The target was a bacterial CoA-binding domain-containing protein.

Target sequence: MDLKEIMQYDNFVVAGDTLNEEKYAYKIKHELIDNGYKVYSVGKELKSLNDIEEEVDILDLCINPPAGLKLLKENKKKFKGVIIQPGAGSEEITKFLDENNYNYMDGCLLVGIRLYPKNVTKMYKK

Starting nanobody (VHH), numbered sequentially along the chain: QVKLEESGGGLVQAGRSLRLSCAASEHDPGILHMGWFRQAPGKERESVAVILVENGYASYADSVKGRFTISRDNAKKTLYLQMNSLKPEDTAVYYCAAFYFGSSRPDSWGQGTQVTVSS

Computed backbone of the complex, before any changes:
């Protein structure tokens, strides 16, 4: 799974502190919303991935690795893929994802939004 | 608004290298990303490489991975694109861009620099 494929989906879950404007999870949430993606926030807002009633596509791990692993182990939702932000990964997480047949990558949604824009015309207008 | 000016384009043989530069008029802490984009005749503008200004994290289009490198020199307020192993398919006008966090400010774009790669 690569960043181009991830950015083709519409429904994102950001796992992290989406309420603190100094955190990457906050920046990712708002950049995704501003660029036409649907975002659910887990960590400080929703407490569990299982609290999301709607269908989801991509899980963004933007939380400390032990907390991220706990969310993954408790998860009942079917994700099309997982993206692991810099600093959010561990060997335990990648082992879990491999053992449970997840599609995943290490990457950054902030650069993905601009590298693979959802609305090409809007992005390039002055 | 930051002003951006590209340079370093030209005519070059396939397999050779070019280095593009993008000079910024000022430091602007509101800029979240910078990037290089290109537009070939008759095609839509496409992303080439994007860098997160805060930490230098970069990502590349598949067509240029392993051949192109984006970088910044903060002291010179300059963004670079090192283009190695150039192919005729890389022929385009190359644009530098800066993107602000949120939607309160319009993005900044340079005027572009032509790169032409001959066989």
């Amino acid at each position: 799974m690569d960043l181009k494929e991830i950015m083709q989906y519409d429904n994102f879950v950001v796992a992290g502190d989406t309420l603190n404007e100094e955190k990457y999870a906050y920046k990712i949430k708002h950049e995704l919303i501003d660029n036409g993606y649907k975002v659910y926030s887990v960590g400080k807002e929703l407490k569990s991935l299982n609290d999301i009633e709607e269908e989801v596509d991509i899980l963004d791990l933007c939380i400390n690795p032990p907390a991220g692993l706990k969310l993954l182990k408790e998860n009942k939702k079917k994700f099309k893929g997982v993206i692991i932000q810099p600093g959010a990964g561990s060997e335990e997480i990648t082992k879990f994802l491999d053992e449970n047949n997840y599609n995943y990558m290490d990457g950054c949604l902030l650069v993905g939004i601009r590298l693979y824009p959802k609305n090409v015309t809007k992005m390039y207008k002055k | 608004q930051v002003k951006l000016e590209e340079s370093g384009g030209g005519l070059v043989q396939a397999g050779r290298s070019l280095r593009l530069s993008c000079a910024a008029s000022e430091h602007d802490p509101g800029i979240l990303h910078m990037g290089w984009f290109r537009q070939a005749p008759g095609k839509e503008r496409e992303s080439v490489a994007v860098i997160l200004v805060e930490n230098g994290y970069a990502s590349y289009a598949d067509s240029v991975k392993g051949r192109f490198t984006i970088s910044r020199d903060n002291a010179k307020k300059t963004l670079y694109l090192q283009m190695n192993s150039l192919k005729p398919e890389d022929t385009a006008v190359y644009y530098c861009a800066a993107f602000y966090f949120g939607s309160s400010r319009p993005d900044s774009w340079g005027q572009g620099t032509q790169v032409t790669v001959s066989s």

All structures and outcomes described here were computed rather than measured, with the effect of each replacement deduced from a model's assessment of the predicted interface.

## Design 1: His33Arg and Leu52Asn

With His33Arg in CDR1 and Leu52Asn in CDR2, the nanobody scored far below the starting design. His33 had rested against target Leu110 and Arg114, hydrogen bonding to the backbone of the former, while Leu52 had covered target Tyr24 and Leu110. The variant could not be placed reliably. Repulsion from Arg114 and the loss of a hydrophobic side chain were both plausible causes.

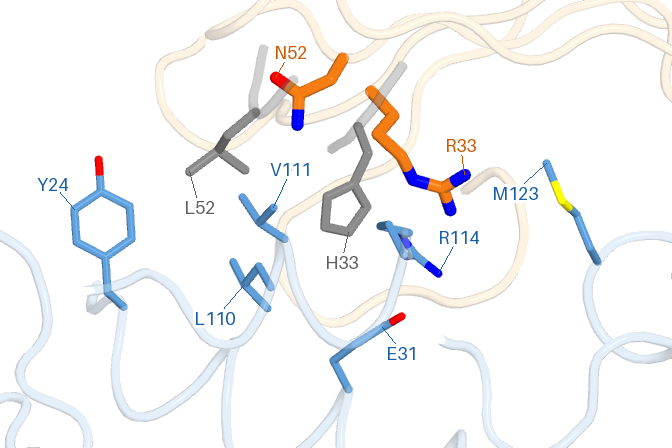
His33Arg and Leu52Asn near target Tyr24, Leu110 and Arg114, with old side chains in gray, new ones in orange and target residues in blue. Throughout, dashed lines are the polar contacts of just the one model drawn; a bond that most other predictions lack is treated as absent in the text.

## Design 2: Gly30Ser and Phe99Val

The pairing of Gly30Ser in CDR1 with Phe99Val in CDR3 was computed to be strongly unfavorable, and its placement was uncertain. Gly30 had made no consistent contact, whereas Phe99 had lain against target Arg114 and Met123. Valine may have been too short to span these residues, although replacing the glycine could also have disturbed CDR1.

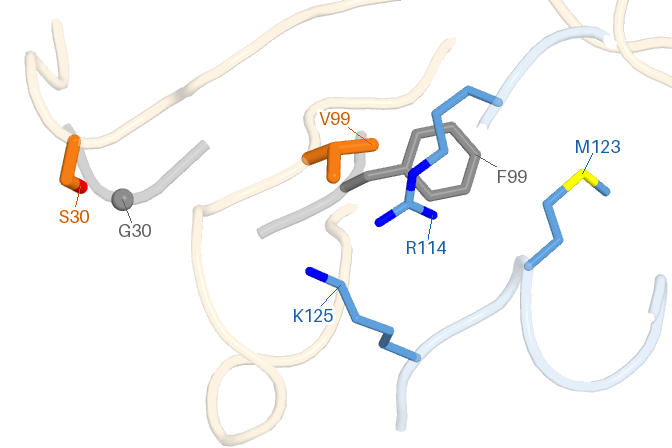
Gly30Ser and Phe99Val, shown with target Arg114, Met123 and Lys125.

## Design 3: Val50Arg and Phe101Lys

Val50Arg in CDR2, together with Phe101Lys in CDR3, scored far below the starting design. Val50 had nestled among target Val111, Arg114 and Leu115, and Phe101 had lain along Tyr26, Lys27, His30 and Glu31 of a target helix. No dependable complex emerged, perhaps because each replacement put a positive charge beside a basic target residue.

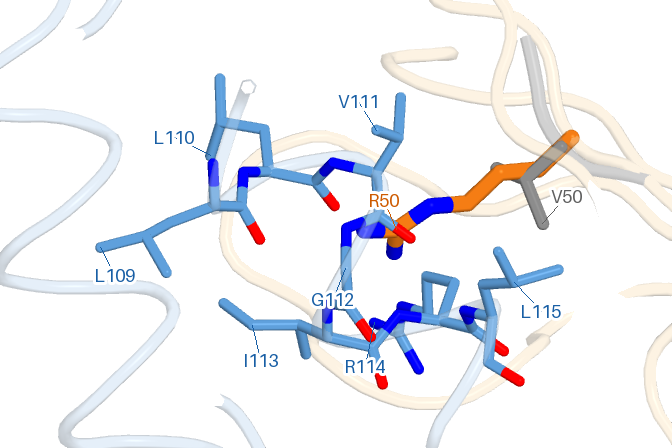
Val50Arg laid onto the earlier pose, near target Val111, Arg114 and Leu115.

## Design 4: Phe99Arg and Phe101Leu

Two CDR3 replacements, Phe99Arg and Phe101Leu, were computed to be highly unfavorable. Again the model found no convincing arrangement. The rings that had met target Arg114 and Met123 on one side and the Tyr26 helix on the other were both gone, so the loss could not be assigned to either alone.

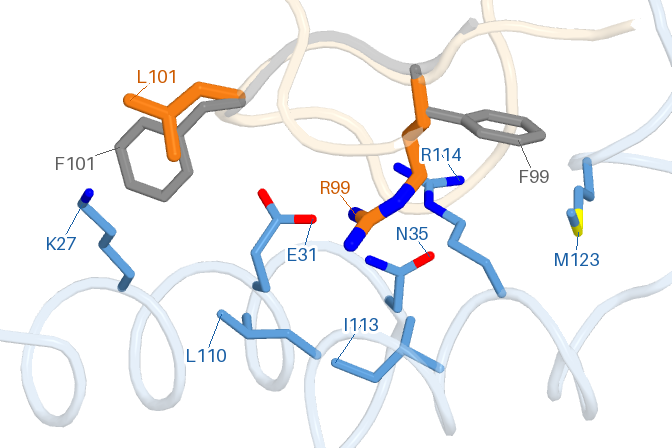
Phe99Arg and Phe101Leu laid onto the earlier pose, with target Lys27, Glu31, Arg114 and Met123.

## Design 5: His33Asp

The single replacement His33Asp scored above the starting design. Aspartate gave up the histidine's contacts with target Leu110, including the backbone hydrogen bond, but stayed against target Arg114 and formed a salt bridge with it. The complementary charge apparently outweighed what was lost, and this variant became the working design.

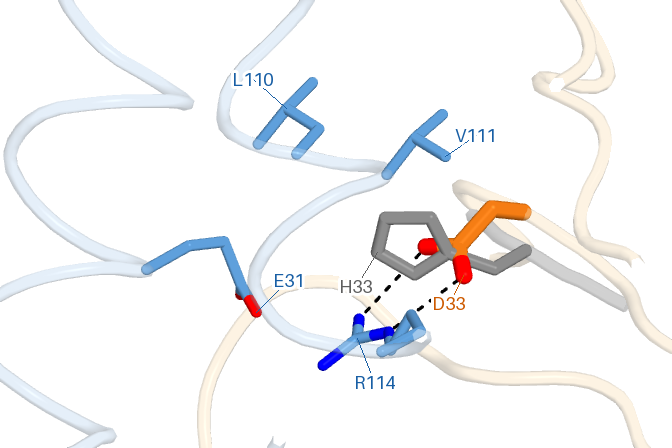
His33Asp beside target Leu110 and Arg114.

## Design 6: Ser59Asn

Ser59Asn in CDR2 scored level with the working design. Serine had touched target Val111, whereas asparagine reached target Leu3 and Leu115. Binder Leu52 gained contact with target Cys108, while binder Leu32 and Tyr57 parted from target Glu31 and Pro86, respectively. These exchanges seemed to cancel, and Ser59 was kept.

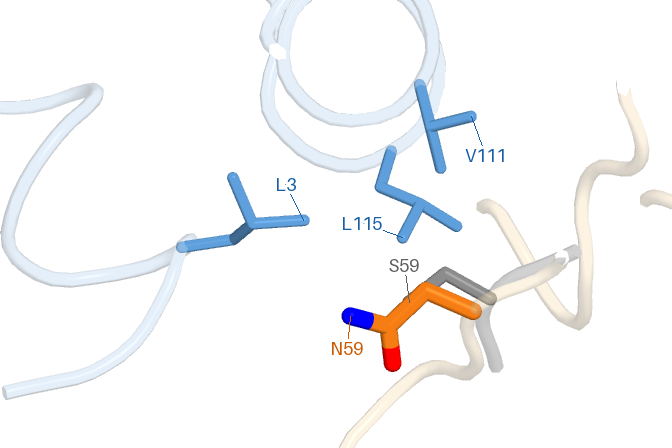
Ser59Asn among target Leu3, Val111 and Leu115.

## Design 7: Ser59Thr and Tyr100Phe

Combining Ser59Thr with Tyr100Phe in CDR3 gave a design that scored far below the working design. Threonine preserved the contact with target Val111 and added Leu115, while either aromatic residue at position 100 only grazed target Glu31 and Arg114. The contacts did not explain so large a decline.

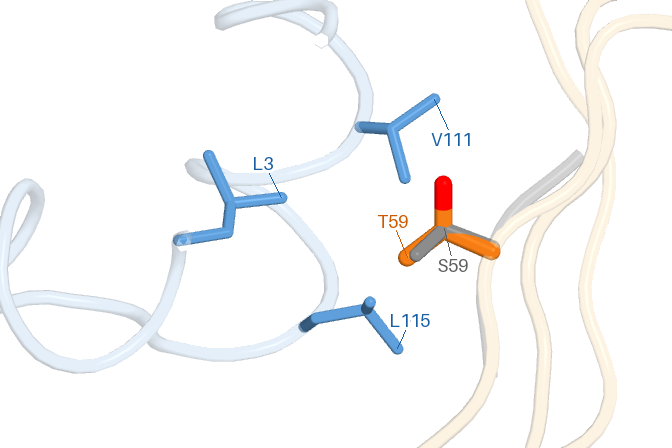
Ser59Thr next to target Leu3, Val111 and Leu115.

## Design 8: Gly102Arg and Pro106Tyr

Gly102Arg and Pro106Tyr, both in CDR3, were computed to be favorable. Arg102 retained the glycine's backbone hydrogen bond to target Glu31, and its side chain reached target His30 and Asp34, forming a salt bridge with the latter. Where proline had made no lasting contact, Tyr106 met target Arg114, Met123 and Tyr124, with a hydrogen bond between its backbone and that of Met123. Binder Arg45, Ser47 and Arg105 also gained contacts near the target's C-terminus. Either replacement could have helped by broadening the interface, and both entered the working design.

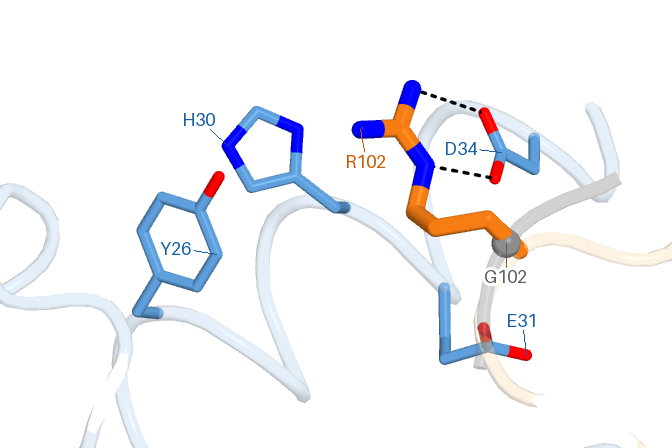
Gly102Arg alongside target Tyr26, His30, Glu31 and Asp34.

## Design 9: Glu54Asp and Arg105Glu

A design carrying Glu54Asp in CDR2 and Arg105Glu in CDR3 scored above the working design. The shorter Asp54 kept the salt bridge to target Lys27 but lost the hydrogen bond to Tyr24, and Glu105 relinquished the arginine's contact with target Met123. Binder Arg102 traded its hydrogen bond to target Glu31 for one to Tyr26. In the framework, Phe37 gained contact with target Met123 and Ser47 bonded to the backbone of target Arg114, though other contacts near the target's tail lapsed. The gain had no obvious local cause and may have reflected this resettling. Both replacements were carried forward.

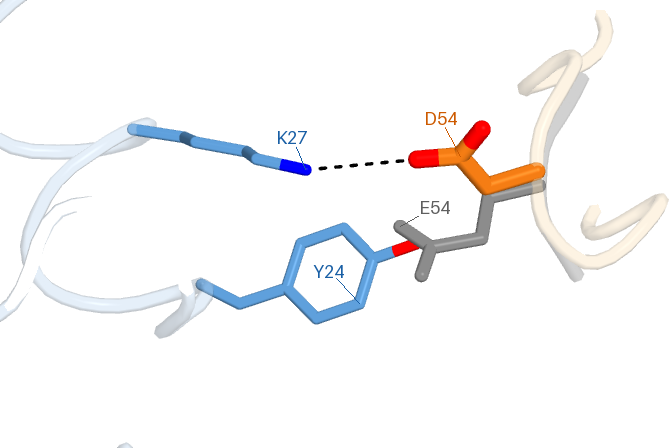
Glu54Asp with target Tyr24 and Lys27.

## Design 10: Leu52Phe

Leu52Phe was computed to be strongly unfavorable. Like leucine, phenylalanine lay against target Leu110 and Val111. However, binder Ser47 lost its hydrogen bonds to the backbone of target Arg114 and Leu115, and binder Phe37 left target Met123. The bulkier ring may have displaced the framework, a cost that added CDR3 contacts did not offset.

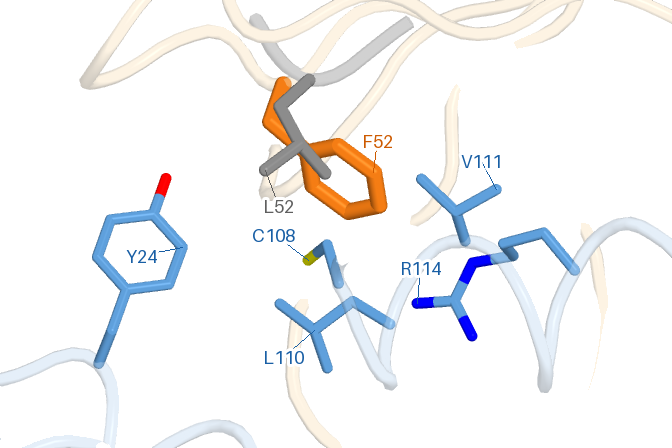
Leu52Phe against target Leu110 and Val111.

## Design 11: Val50Thr

On its own, Val50Thr scored below the working design. Threonine still met target Val111 and Arg114 but no longer Leu115, while binder Leu52 picked up target Tyr24. Because threonine resembles valine in shape, the result suggested that a hydroxyl suited this largely hydrophobic patch less well than a methyl group.

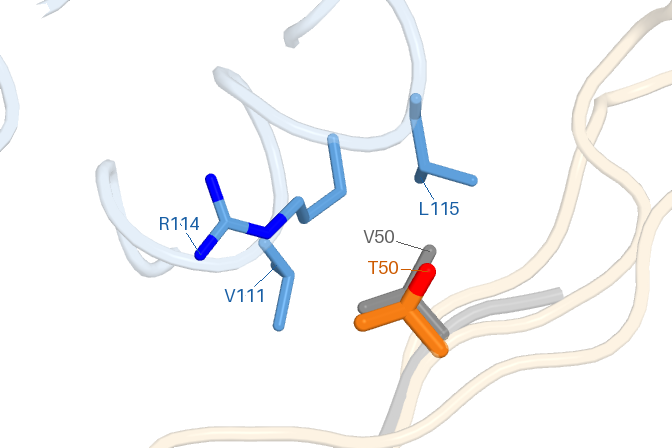
Val50Thr amid target Val111, Arg114 and Leu115.

## Design 12: Phe99Trp

With Phe99Trp, the nanobody scored far below the working design. Tryptophan touched the same target residues as phenylalanine, Arg114 and Met123, so the contacts offered no explanation. The larger indole may simply have fitted the space less well.

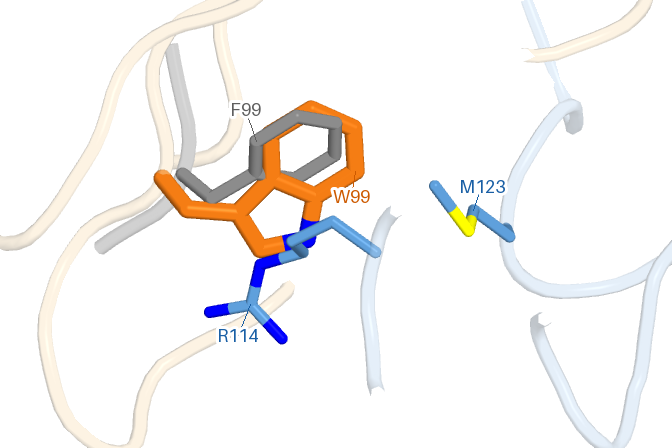
Phe99Trp beside target Arg114 and Met123.

## Design 13: Asp33Tyr and Arg102Ser

Asp33Tyr and Arg102Ser were jointly computed to be unfavorable. Tyr33 spread across target Glu31, Leu110 and Arg114 and hydrogen bonded to Glu31, but could not maintain the salt bridge to Arg114. Ser102 exchanged the arginine's contacts with target Tyr26 and His30 for hydrogen bonds to Glu31 and Asp34. The new bonds apparently did not compensate for removing the two charged side chains.

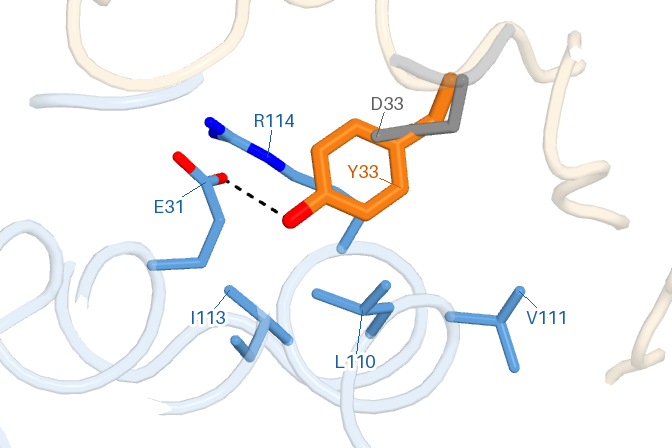
Asp33Tyr near target Glu31, Leu110 and Arg114.

## Design 14: Phe99Leu and Arg102His

The CDR3 pair Phe99Leu and Arg102His scored below the working design. Leu99 kept target Arg114 but lost Met123, and His102 abandoned target Tyr26 and His30, only brushing Glu21 and Lys27. The nanobody shifted, moving its Leu32 from target Glu31 toward Tyr24 and Lys27 and loosening the framework contacts of Phe37 and Ser47. Either smaller side chain could have allowed this movement.

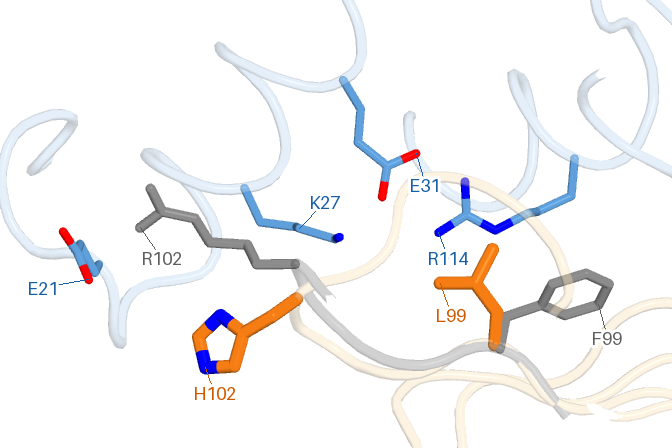
Phe99Leu and Arg102His with target Glu21, Lys27, Glu31 and Arg114, the old binder laid onto the new pose.

## Design 15: Arg102Gly

Restoring the original residue through Arg102Gly was computed to be highly unfavorable. Glycine lost the hydrogen bond to target Tyr26 and the contact with His30, and scarcely reached Glu31. Binder Leu32, Phe37 and Ser47 also lost contacts, although others formed with target Tyr24, Tyr124 and Lys126. This isolated change showed that the arginine mattered in the working design, probably by anchoring CDR3 to the target helix.

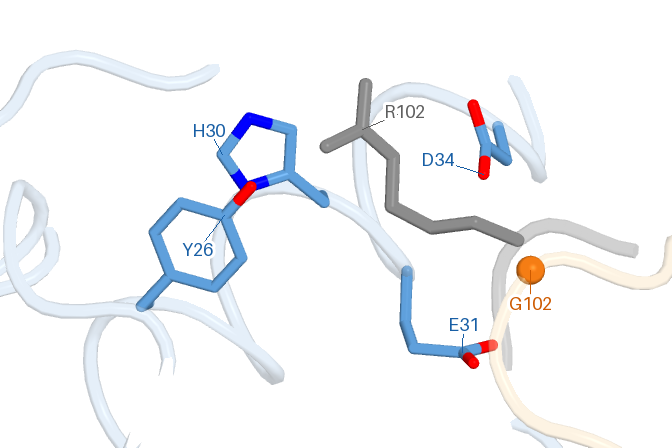
Arg102Gly facing target Tyr26, His30, Glu31 and Asp34.

## Design 16: Leu52Met and Ser59Thr

Introducing Leu52Met and Ser59Thr into CDR2 gave a design that scored below the working design. Met52 preserved the contacts with target Leu110 and Val111, and Thr59 again added target Leu115 to Val111. Binder Asp54 and Arg102 even regained hydrogen bonds to target Tyr24 and Glu31, respectively. The contacts thus left the decline unexplained; Thr59 had now appeared in two unfavorable designs, but never alone.

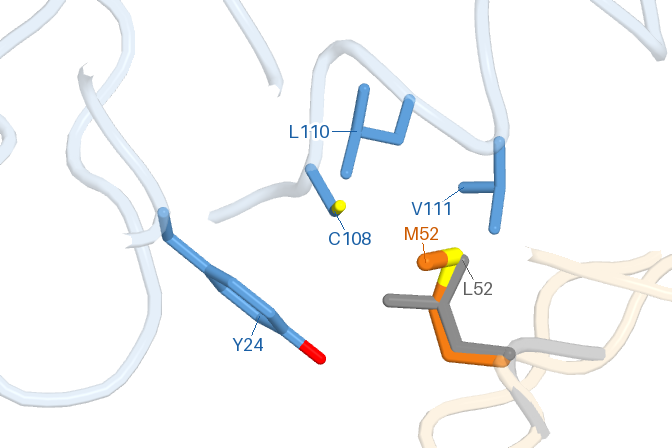
Leu52Met with target Tyr24, Leu110 and Val111.

## Design 17: Asn55Met and Phe99Trp

Asn55Met in CDR2, combined with Phe99Trp, was computed to be unfavorable. Met55 replaced a hydrogen bond to target Tyr24 with nonpolar contacts to Tyr24 and Pro86, while Trp99 still met target Arg114 and Met123. Binder Arg102 recovered its bonds to target Glu31 and Asp34. The decline was smaller than with Phe99Trp alone, so the methionine may have partly compensated.

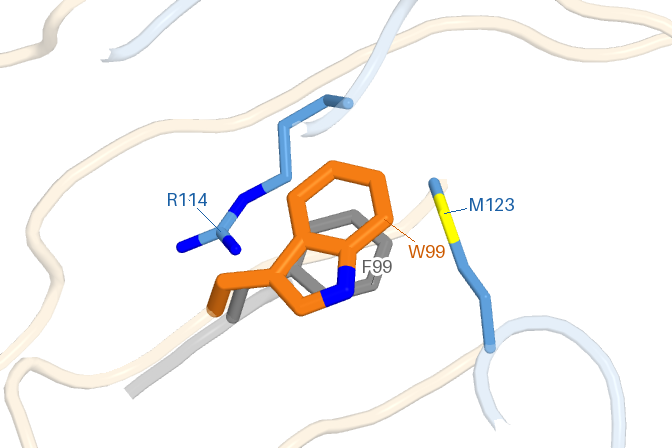
Phe99Trp, from the design that also carried Asn55Met, near target Arg114 and Met123.

## The resulting nanobody

The best design overall was design 9, carrying His33Asp, Glu54Asp, Gly102Arg, Arg105Glu and Pro106Tyr. It scored far above the starting design, and its interface was predicted with confidence.

Final sequence: QVKLEESGGGLVQAGRSLRLSCAASEHDPGILDMGWFRQAPGKERESVAVILVDNGYASYADSVKGRFTISRDNAKKTLYLQMNSLKPEDTAVYYCAAFYFRSSEYDSWGQGTQVTVSS

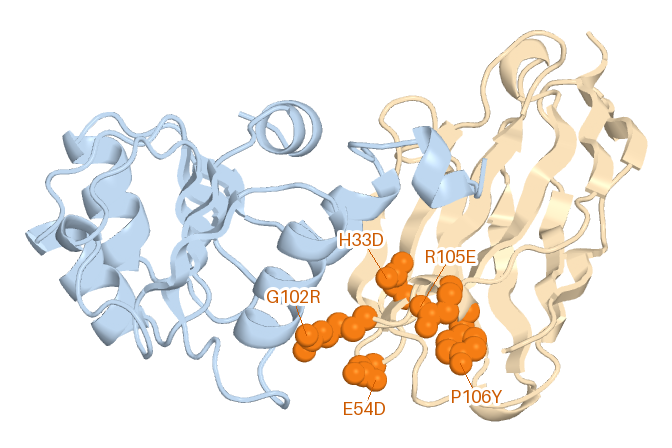
The whole final complex, with the target in pale blue, the binder in pale orange and side chains that differ from the start as orange spheres.

The predictions favored a binder that covered target Leu110, Val111 and Leu115 with modest aliphatic side chains, Val50 and Leu52, and met target Arg114 with an acidic residue at position 33. Phenylalanine was the preferred residue tried at position 99, against target Arg114 and Met123. The target helix from Tyr26 to Glu31 was best served by a long arginine at position 102, alongside Phe101, which was never replaced alone. An acid at position 54 paired with target Lys27, and binder Asn55 and Tyr57 met target Tyr24 and Pro86, respectively. Framework residues Phe37, Arg45, Ser47 and Trp109 completed the interface around target Arg114, Leu115, Met123 and Tyr124.

The predictions disfavored larger rings at binder positions 52 and 99, a polar residue at 50 and removal of the side chain at 102. Arginine at 33, 50 or 99, all close to target Arg114, also appeared best avoided, although each was tested only alongside another replacement.